The binder covered a mostly helical surface of its target, a DUF5655 domain-containing protein, where charged side chains lay beside a hydrophobic patch. All structures and binding effects here were computed, not measured.

Target: MSEDSFFLECDRISQAVDAVQYERMRWAKTEGPMLARLVELAQAAIAERSEFEWTEEGATSDIKRFVLKVHSNRVAGLVLWLDQGHAMATIEEIGRSRYGVTPGDPIRADFALVDEAWMAATLQALFARIRF

Starting 79-residue minibinder: MSEEEIDELFDEAFDLADERSERSGISEFALMARIGNVAWALRYLAKRAGKPITKEEIMRALEELVDEMERAHEEARRQ

The predicted pose of the binder on its target:
Amino acid sequence: MSEDSFFLECDRISQAVDAVQYERMRWAKTEGPMLARLVELAQAAIAERSEFEWTEEGATSDIKRFVLKVHSNRVAGLVLWLDQGHAMATIEEIGRSRYGVTPGDPIRADFALVDEAWMAATLQALFARIRF
Amino acid sequence: MSEEEIDELFDEAFDLADERSERSGISEFALMARIGNVAWALRYLAKRAGKPITKEEIMRALEELVDEMERAHEEARRQ
Repeated sequence: MSEDSFFLECDRISQAVDAVQYERMRWAKTEGPMLARLVELAQAAIAERSEFEWTEEGATSDIKRFVLKVHSNRVAGLVLWLDQGHAMATIEEIGRSRYGVTPGDPIRADFALVDEAWMAATLQALFARIRF
Repeated sequence: MSEEEIDELFDEAFDLADERSERSGISEFALMARIGNVAWALRYLAKRAGKPITKEEIMRALEELVDEMERAHEEARRQ
């Protein structure tokens, strides 16, 4: 009886650890490439403006963070991630910048709606939060 | 499957997503998410069951999945 309970607890632990490992490995093969593609959309959105640039700072495998620079000046931080079928974007205040950012909720979109037009509209809305 | 075969699988799977997105109008992101999850699940379940599965078998399943998604997408557009 106690050994049956022990083996059930071992199964519970084993399944919990396996689920974590499953998510990590799945992320590396699926969500990672998808997030990279989302970053490419953000890069493409400002490509025609030579004075604008994104500089990656503080990226992790599951969250991409970029500093927006305009004329080589640090302005704000863009944060991109994925959340259960949604693309997520927000903008935040950063160190060594003269500019503030009005707080706001992240912008999210179902993957079905994500494209170049959505990214442009999203960046427009996020940039409007920057205070000069 | 070896690490190289897994990488080849996911490269081919995401190529499929790109190609099918262009022809169907389904968002590339919607296809990548569905394809990636199913490809990973099939590989993982086969591994846990101790049953071999080939890249070709997974790709065939992914093509069938995308065919179904394209049919559902077309039906939704007519409604």

The binder's first helix crossed the target's Lys29, Thr30 and Pro33. Its second ran from the patch around the target's Met34 and Phe111 toward Tyr22 and Asp18. Each mutant was made from the best design so far, the baseline, and compared with it.

## Mutant 1: F29L+A33P+Y44R

According to the structural model, F29L+A33P+Y44R sharply decreased binding, leaving no reliable placement on the target. All three swaps were in the second helix. The binder's Phe29 had nestled among the target's Met34, Arg37, Leu38, Leu41, Phe111 and Val114, its Ala33 against Met34 and Phe111, and its Tyr44 against Tyr22, with a hydrogen bond to Asp18. Leucine offers less surface and proline disrupts helices, but the effects could not be separated.

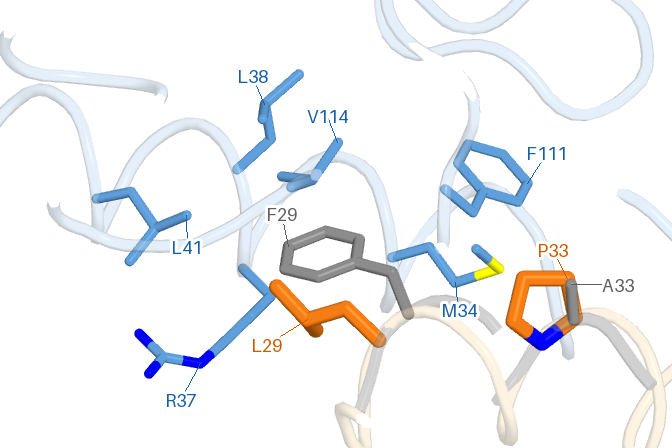
F29L and A33P laid onto the earlier pose near the target's Met34, Leu38 and Phe111, with old side chains gray, new ones orange and target residues blue. Each close-up shows one of several predicted models, with close polar atoms joined by dashes; the text follows the consensus of the predictions, so the two can differ.

## Mutant 2: F10M

Carrying F10M, the binder was predicted to attach more firmly. In the first helix, Phe10 had touched the target's Lys29 and Thr30; methionine kept only Lys29. The binder's Ala30 reached the target's Ala112 and its Trp40 hydrogen-bonded to Thr30, while its Asn37 lost a hydrogen bond to Arg26. The flexible side chain may have let the helices settle better. This became the baseline.

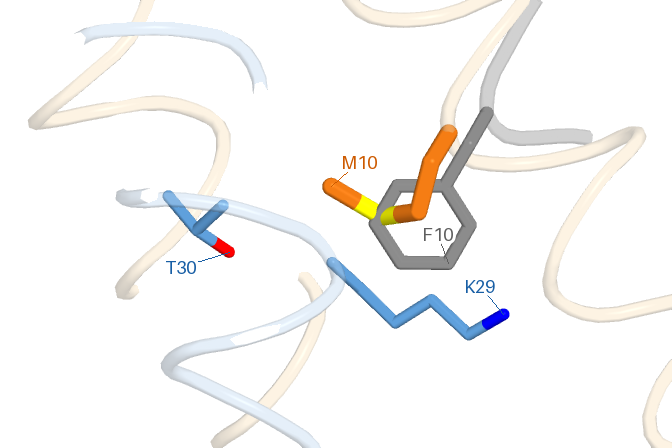
F10M beside the target's Lys29 and Thr30.

## Mutant 3: D18L+F29Y+Y44H

With D18L+F29Y+Y44H, the modelled interaction was strongly disfavoured, and no dependable complex emerged. The binder's Asp18, in the first helix, had made no lasting contact, and its Tyr44 had leaned on the target's Tyr22. Tyrosine at binder position 29 would bring a hydroxyl into the hydrophobic patch, a plausible but unisolated cause.

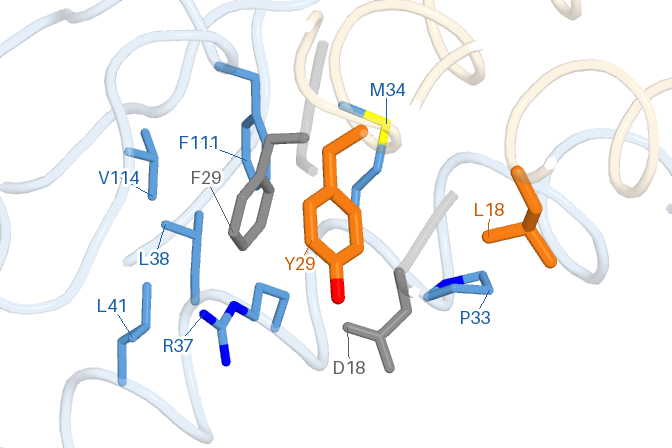
F29Y and D18L, with target residues including Met34, Leu38 and Phe111.

## Mutant 4: A33Y+N37D

The A33Y+N37D mutant looked, in the prediction, like a better binder than the baseline. The binder's Tyr33 kept alanine's contacts with the target's Met34 and Phe111 and extended to Gly85. One helical turn along, Asn37 had only grazed the target's Arg26, whereas aspartate formed a salt bridge with it. Either the larger surface or the charge pairing could have helped, and both swaps were carried forward.

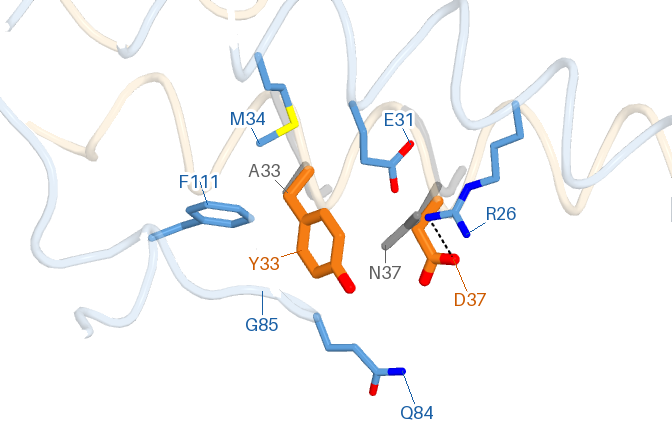
A33Y and N37D with the target's Arg26, Met34, Gly85 and Phe111.

## Mutant 5: I6R

With I6R, predicted binding went down. The binder's Ile6, early in the first helix, had brushed the target's Met25 and Lys29, and arginine brushed only Met25. A positive charge near that lysine may have been unwelcome. New contacts from the binder's Glu28 to the target's Arg37, and from Tyr44 to Asp18, did not compensate.

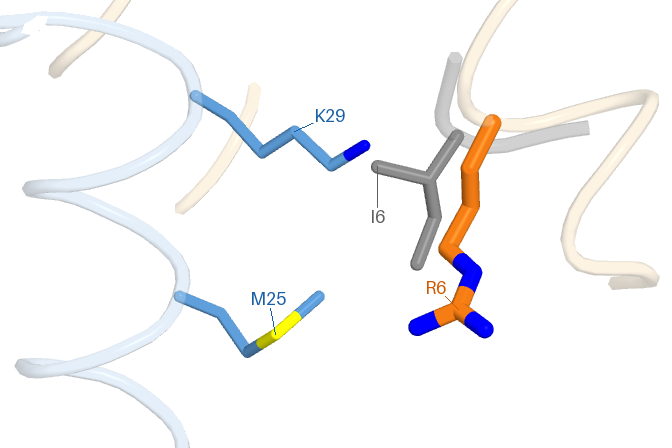
I6R near the target's Met25 and Lys29.

## Mutant 6: F14I+Y33E

The model had F14I+Y33E greatly decreasing binding, with no trustworthy pose remaining. The binder's Phe14, in the first helix, had rested on the target's Thr30 and Pro33, and its Tyr33 on Met34, Gly85 and Phe111. Two rings went at once, and glutamate would put a charge against nonpolar surface, so either swap could have been responsible.

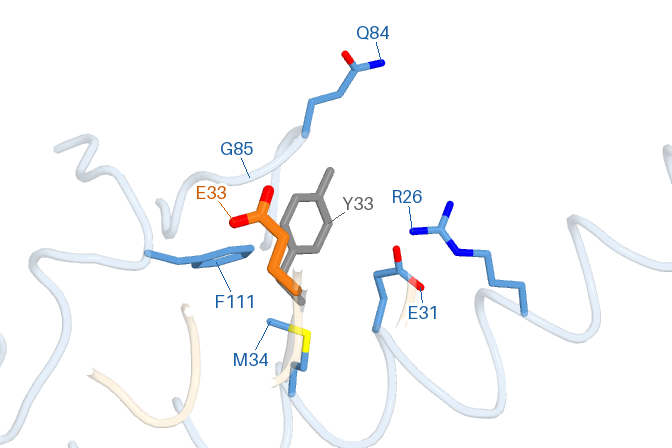
Y33E laid onto the earlier pose near the target's Met34, Gly85 and Phe111.

## Mutant 7: E3D

Carrying E3D, the binder was expected to attach about as firmly as before. Near the binder's N-terminus, Glu3 had just reached the target's Met25, and the shorter aspartate made no lasting contact. The binder's Ala30 also left the target's Ala112. Neither contact seemed to matter much, and the baseline stayed.

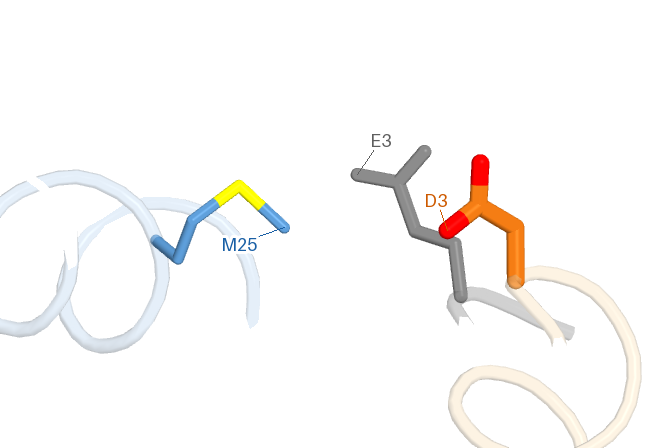
E3D near the target's Met25.

## Mutant 8: F29M+Y33L

Under F29M+Y33L, the computed interaction was heavily disfavoured, and the binder could not be placed with confidence. These swaps removed both binder rings that shared the target's Met34 and Phe111. Methionine and leucine are hydrophobic too, which suggested that the patch needed aromatic size or shape at one position at least.

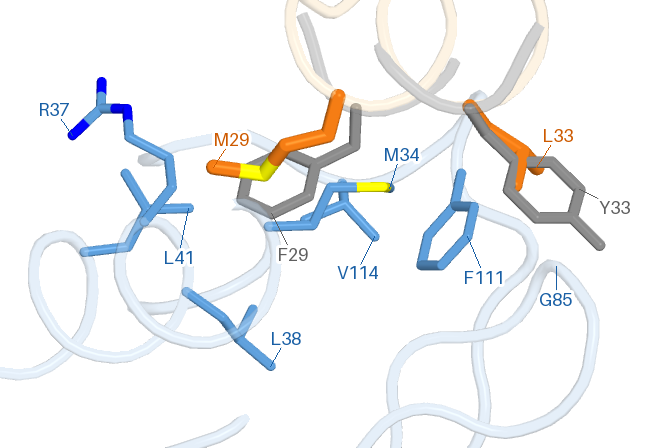
F29M and Y33L laid onto the earlier pose around the target's Met34, Gly85 and Phe111.

## Mutant 9: R43Q

The R43Q mutant looked neither better nor worse than the baseline in the model. The binder's Arg43, farther along the second helix, had skimmed the target's Tyr22, and glutamine made no persistent contact. The charge apparently contributed little in this pose, and the swap was not kept.

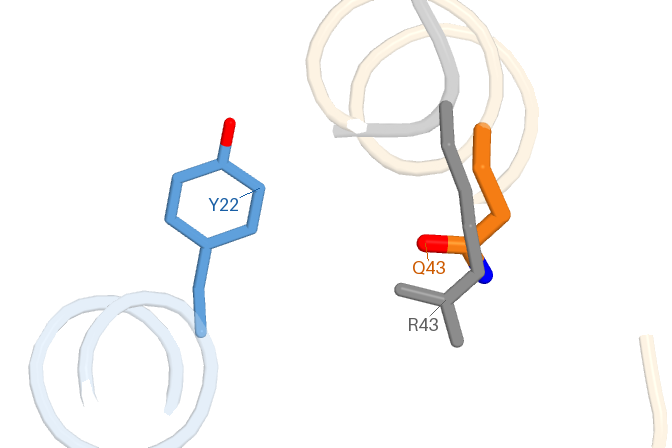
R43Q near the target's Tyr22.

## Mutant 10: E28I

Predicted binding went up with E28I. At the start of the binder's second helix, Glu28 had formed a salt bridge with the target's Arg37; isoleucine lay against Met34 instead, and the binder shifted. Its Ile6, Asp7 and Met10 gained contacts with the target's Met25, Lys29 and Tyr22, respectively. Its Phe14 left the target's Pro33, and its loop residue Ser27 lost Ala112 and a hydrogen bond to the Phe111 backbone.

Hydrophobic contact and a reseated first helix seemed worth more than those losses. This became the baseline.

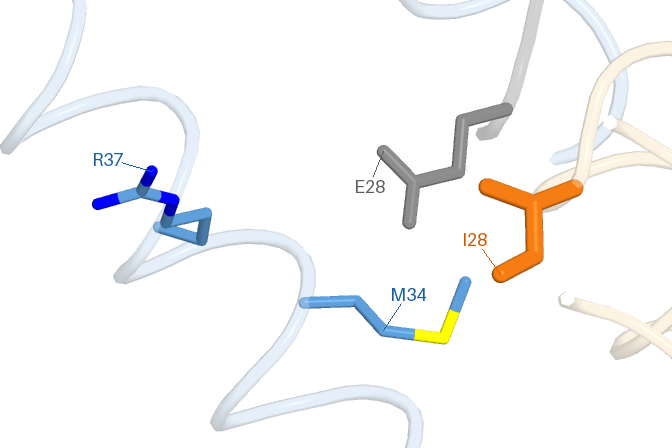
E28I with the target's Met34 and Arg37.

## Mutant 11: M32K

According to the model, M32K decreased binding by a large margin. The binder's Met32, in the second helix, had covered the target's Thr30 and Met34, while lysine kept only Met34. The pose moved, restoring the binder's Ser27 contacts and bringing its Phe29 against the target's Arg37, but undoing the recent gains at Ile6, Asp7 and Met10. A charge beside the hydrophobic patch was probably costly.

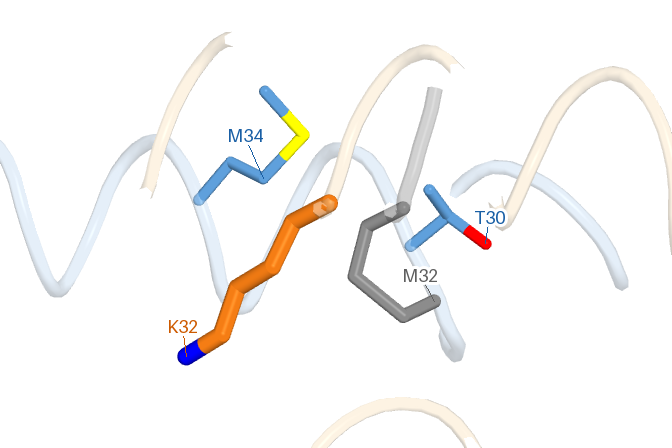
M32K beside the target's Thr30 and Met34.

## Mutant 12: I28E+A41G

Carrying I28E+A41G, the binder was predicted to hold less firmly. Its Glu28 traded the target's Met34 for the old Arg37 salt bridge, and the shifted binder lost the same three first-helix contacts, although its Glu3 paired with the target's Lys29. Binder position 41 made no steady contact as either residue. Glycine might have loosened the helix, but the reversal offered a sufficient explanation.

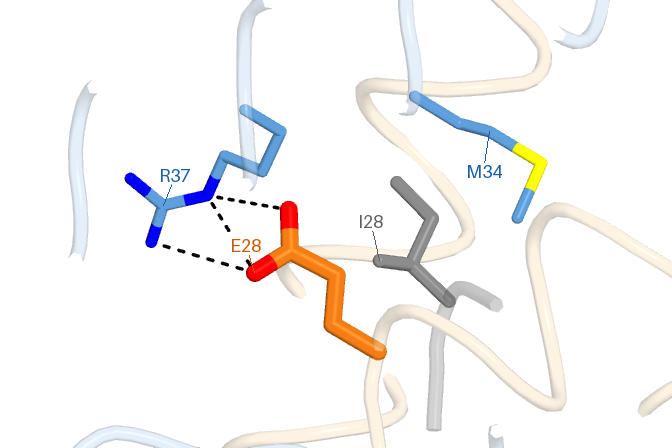
I28E with the target's Met34 and Arg37.

## Mutant 13: Y44F

Under Y44F, the predicted interaction was disfavoured. In the baseline pose, the binder's Tyr44 had touched and hydrogen-bonded to the target's Gln15. Lacking the hydroxyl, phenylalanine lay against Tyr22 instead, and the binder's Asp11 lost its packing against the target's Lys29. A wholly nonpolar ring may have suited this polar end of the site poorly.

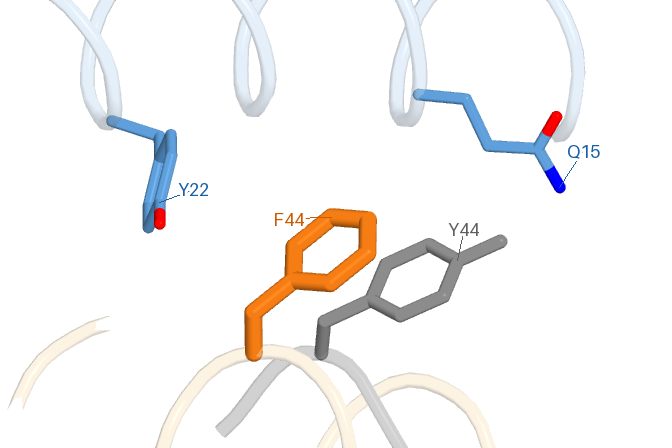
Y44F with the target's Gln15 and Tyr22.

## Mutant 14: I6M+D11S+A39G

The I6M+D11S+A39G mutant looked like a weaker binder in the calculation. The binder's Met6 kept isoleucine's contacts with the target's Tyr22 and Met25, and its Gly39, like alanine, only grazed Tyr22. Ser11, however, lost aspartate's salt bridge to the target's Lys29, and the binder's Asp7 also lost its packing there. That seemed the likeliest cost, though it was not isolated, and a new backbone hydrogen bond from the binder's Trp40 to Tyr22 did not offset it.

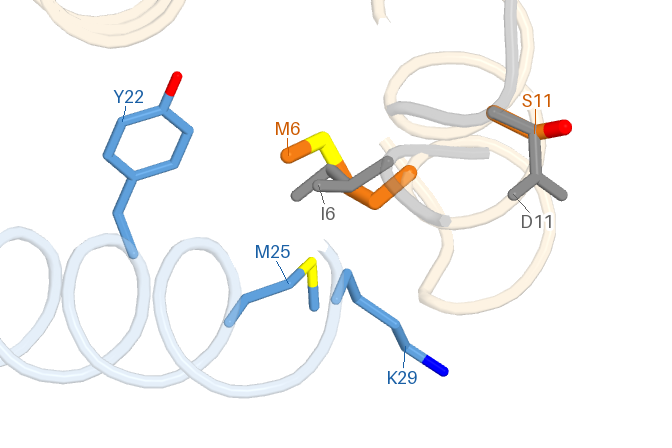
I6M and D11S with the target's Tyr22, Met25 and Lys29.

## Mutant 15: E22A+I28E

With E22A+I28E, computed binding fell. Binder position 22, in the first helix, had no stable contact before or after. Glu28 again paired with the target's Arg37, and the binder slid back, regaining its Phe14 and Ser27 contacts but losing those at Ile6, Asp7 and Met10. The recurrence pointed to position 28 as the residue steering the pose.

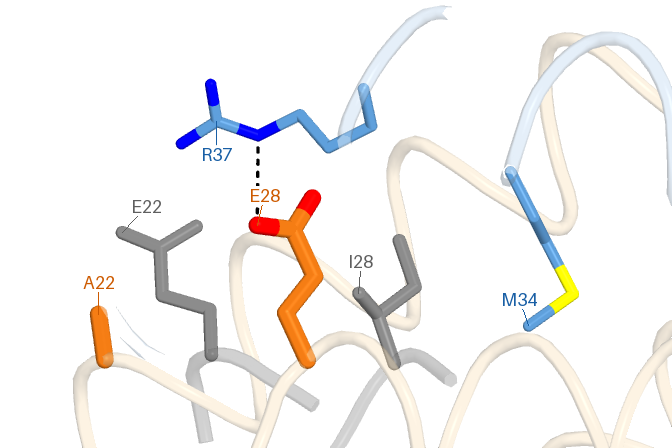
I28E and E22A, with the target's Met34 and Arg37.

## Mutant 16: A39I+R43Q+Y44T

In the structural model, A39I+R43Q+Y44T increased binding. The binder's Ile39 sat properly against the target's Tyr22, which alanine had scarcely reached. Its Gln43 gave up the salt bridge that arginine had by then formed with the target's Asp18, and its Thr44 only brushed Gln15, without tyrosine's hydrogen bond. The binder's Asp11 also lost packing against the target's Lys29.

Better coverage of Tyr22 was the visible gain, though no swap could be credited alone, and the Gln15 hydrogen bond was evidently dispensable in this combination. All three entered the baseline.

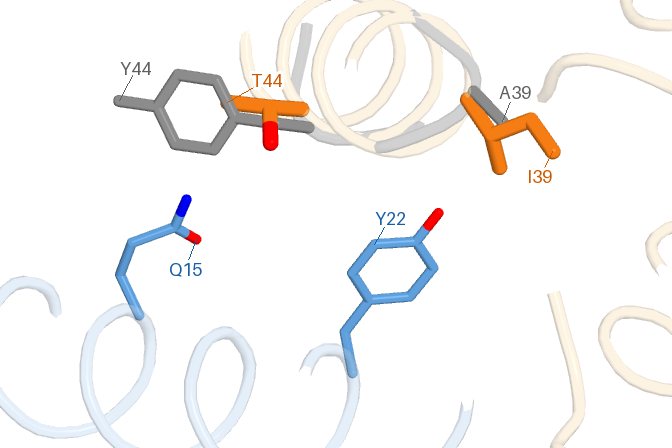
Y44T and A39I with the target's Gln15 and Tyr22.

## Mutant 17: D11L+K47R

Carrying D11L+K47R, the binder was predicted to attach far less firmly, with no convincing bound arrangement. Both positions had made salt bridges, the binder's Asp11 with the target's Lys29 and its Lys47, in the second helix, with Asp18. Leucine cannot pair with lysine, while arginine keeps the charge but changes its geometry. The first looked more damaging, but they were only tried together.

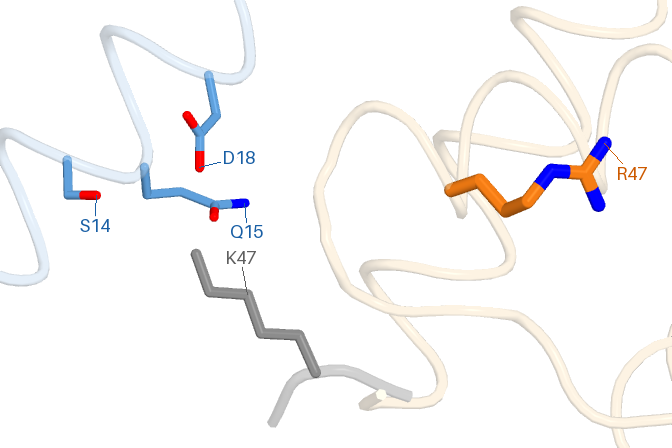
K47R laid onto the earlier pose near the target's Ser14, Gln15 and Asp18.

## What the target wanted

The best design was mutant 16, carrying F10M+E28I+A33Y+N37D+A39I+R43Q+Y44T. It was predicted to bind far better than the start, with a confidently modelled interface.

Final binder: MSEEEIDELMDEAFDLADERSERSGISIFALMYRIGDVIWALQTLAKRAGKPITKEEIMRALEELVDEMERAHEEARRQ

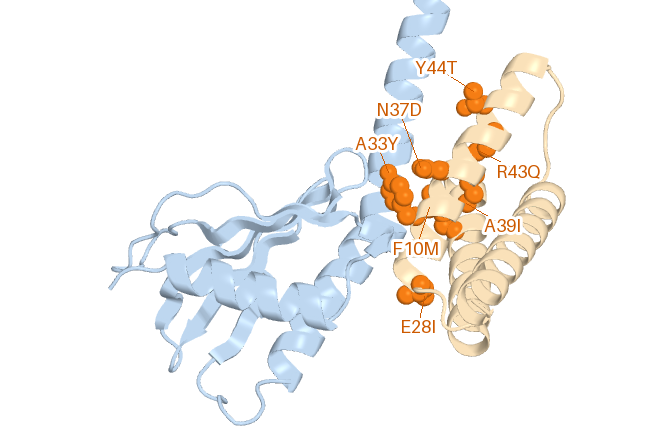
The final complex, with the target pale blue, the binder pale orange and side chains that differ from the start as orange spheres.

The predictions favoured a hydrophobic cluster over the target's Met34 and Phe111, built from the binder's Phe14, Ile28, Phe29, Met32 and Tyr33. Aromatic rings at 29 and 33 suited it, and every mutant that replaced either ring lost its pose, though always alongside other swaps. They also favoured nonpolar cover for the target's Tyr22 and Met25, supplied by the binder's Ile6, a flexible Met10, Ile39 and Trp40.

Around these patches, the preferred design matched charges: the binder's Asp7 and Asp11 with the target's Lys29, Asp37 with Arg26, and Lys47 with Asp18. Shortening the binder's Glu3 or neutralising its Arg43 was tolerated. The predictions argued against positive charge at binder positions 6 and 32, phenylalanine at 44 and, less directly, losing the acid at 11. They also disfavoured glutamate at 28, whose salt bridge came with a poorer seating of the whole binder.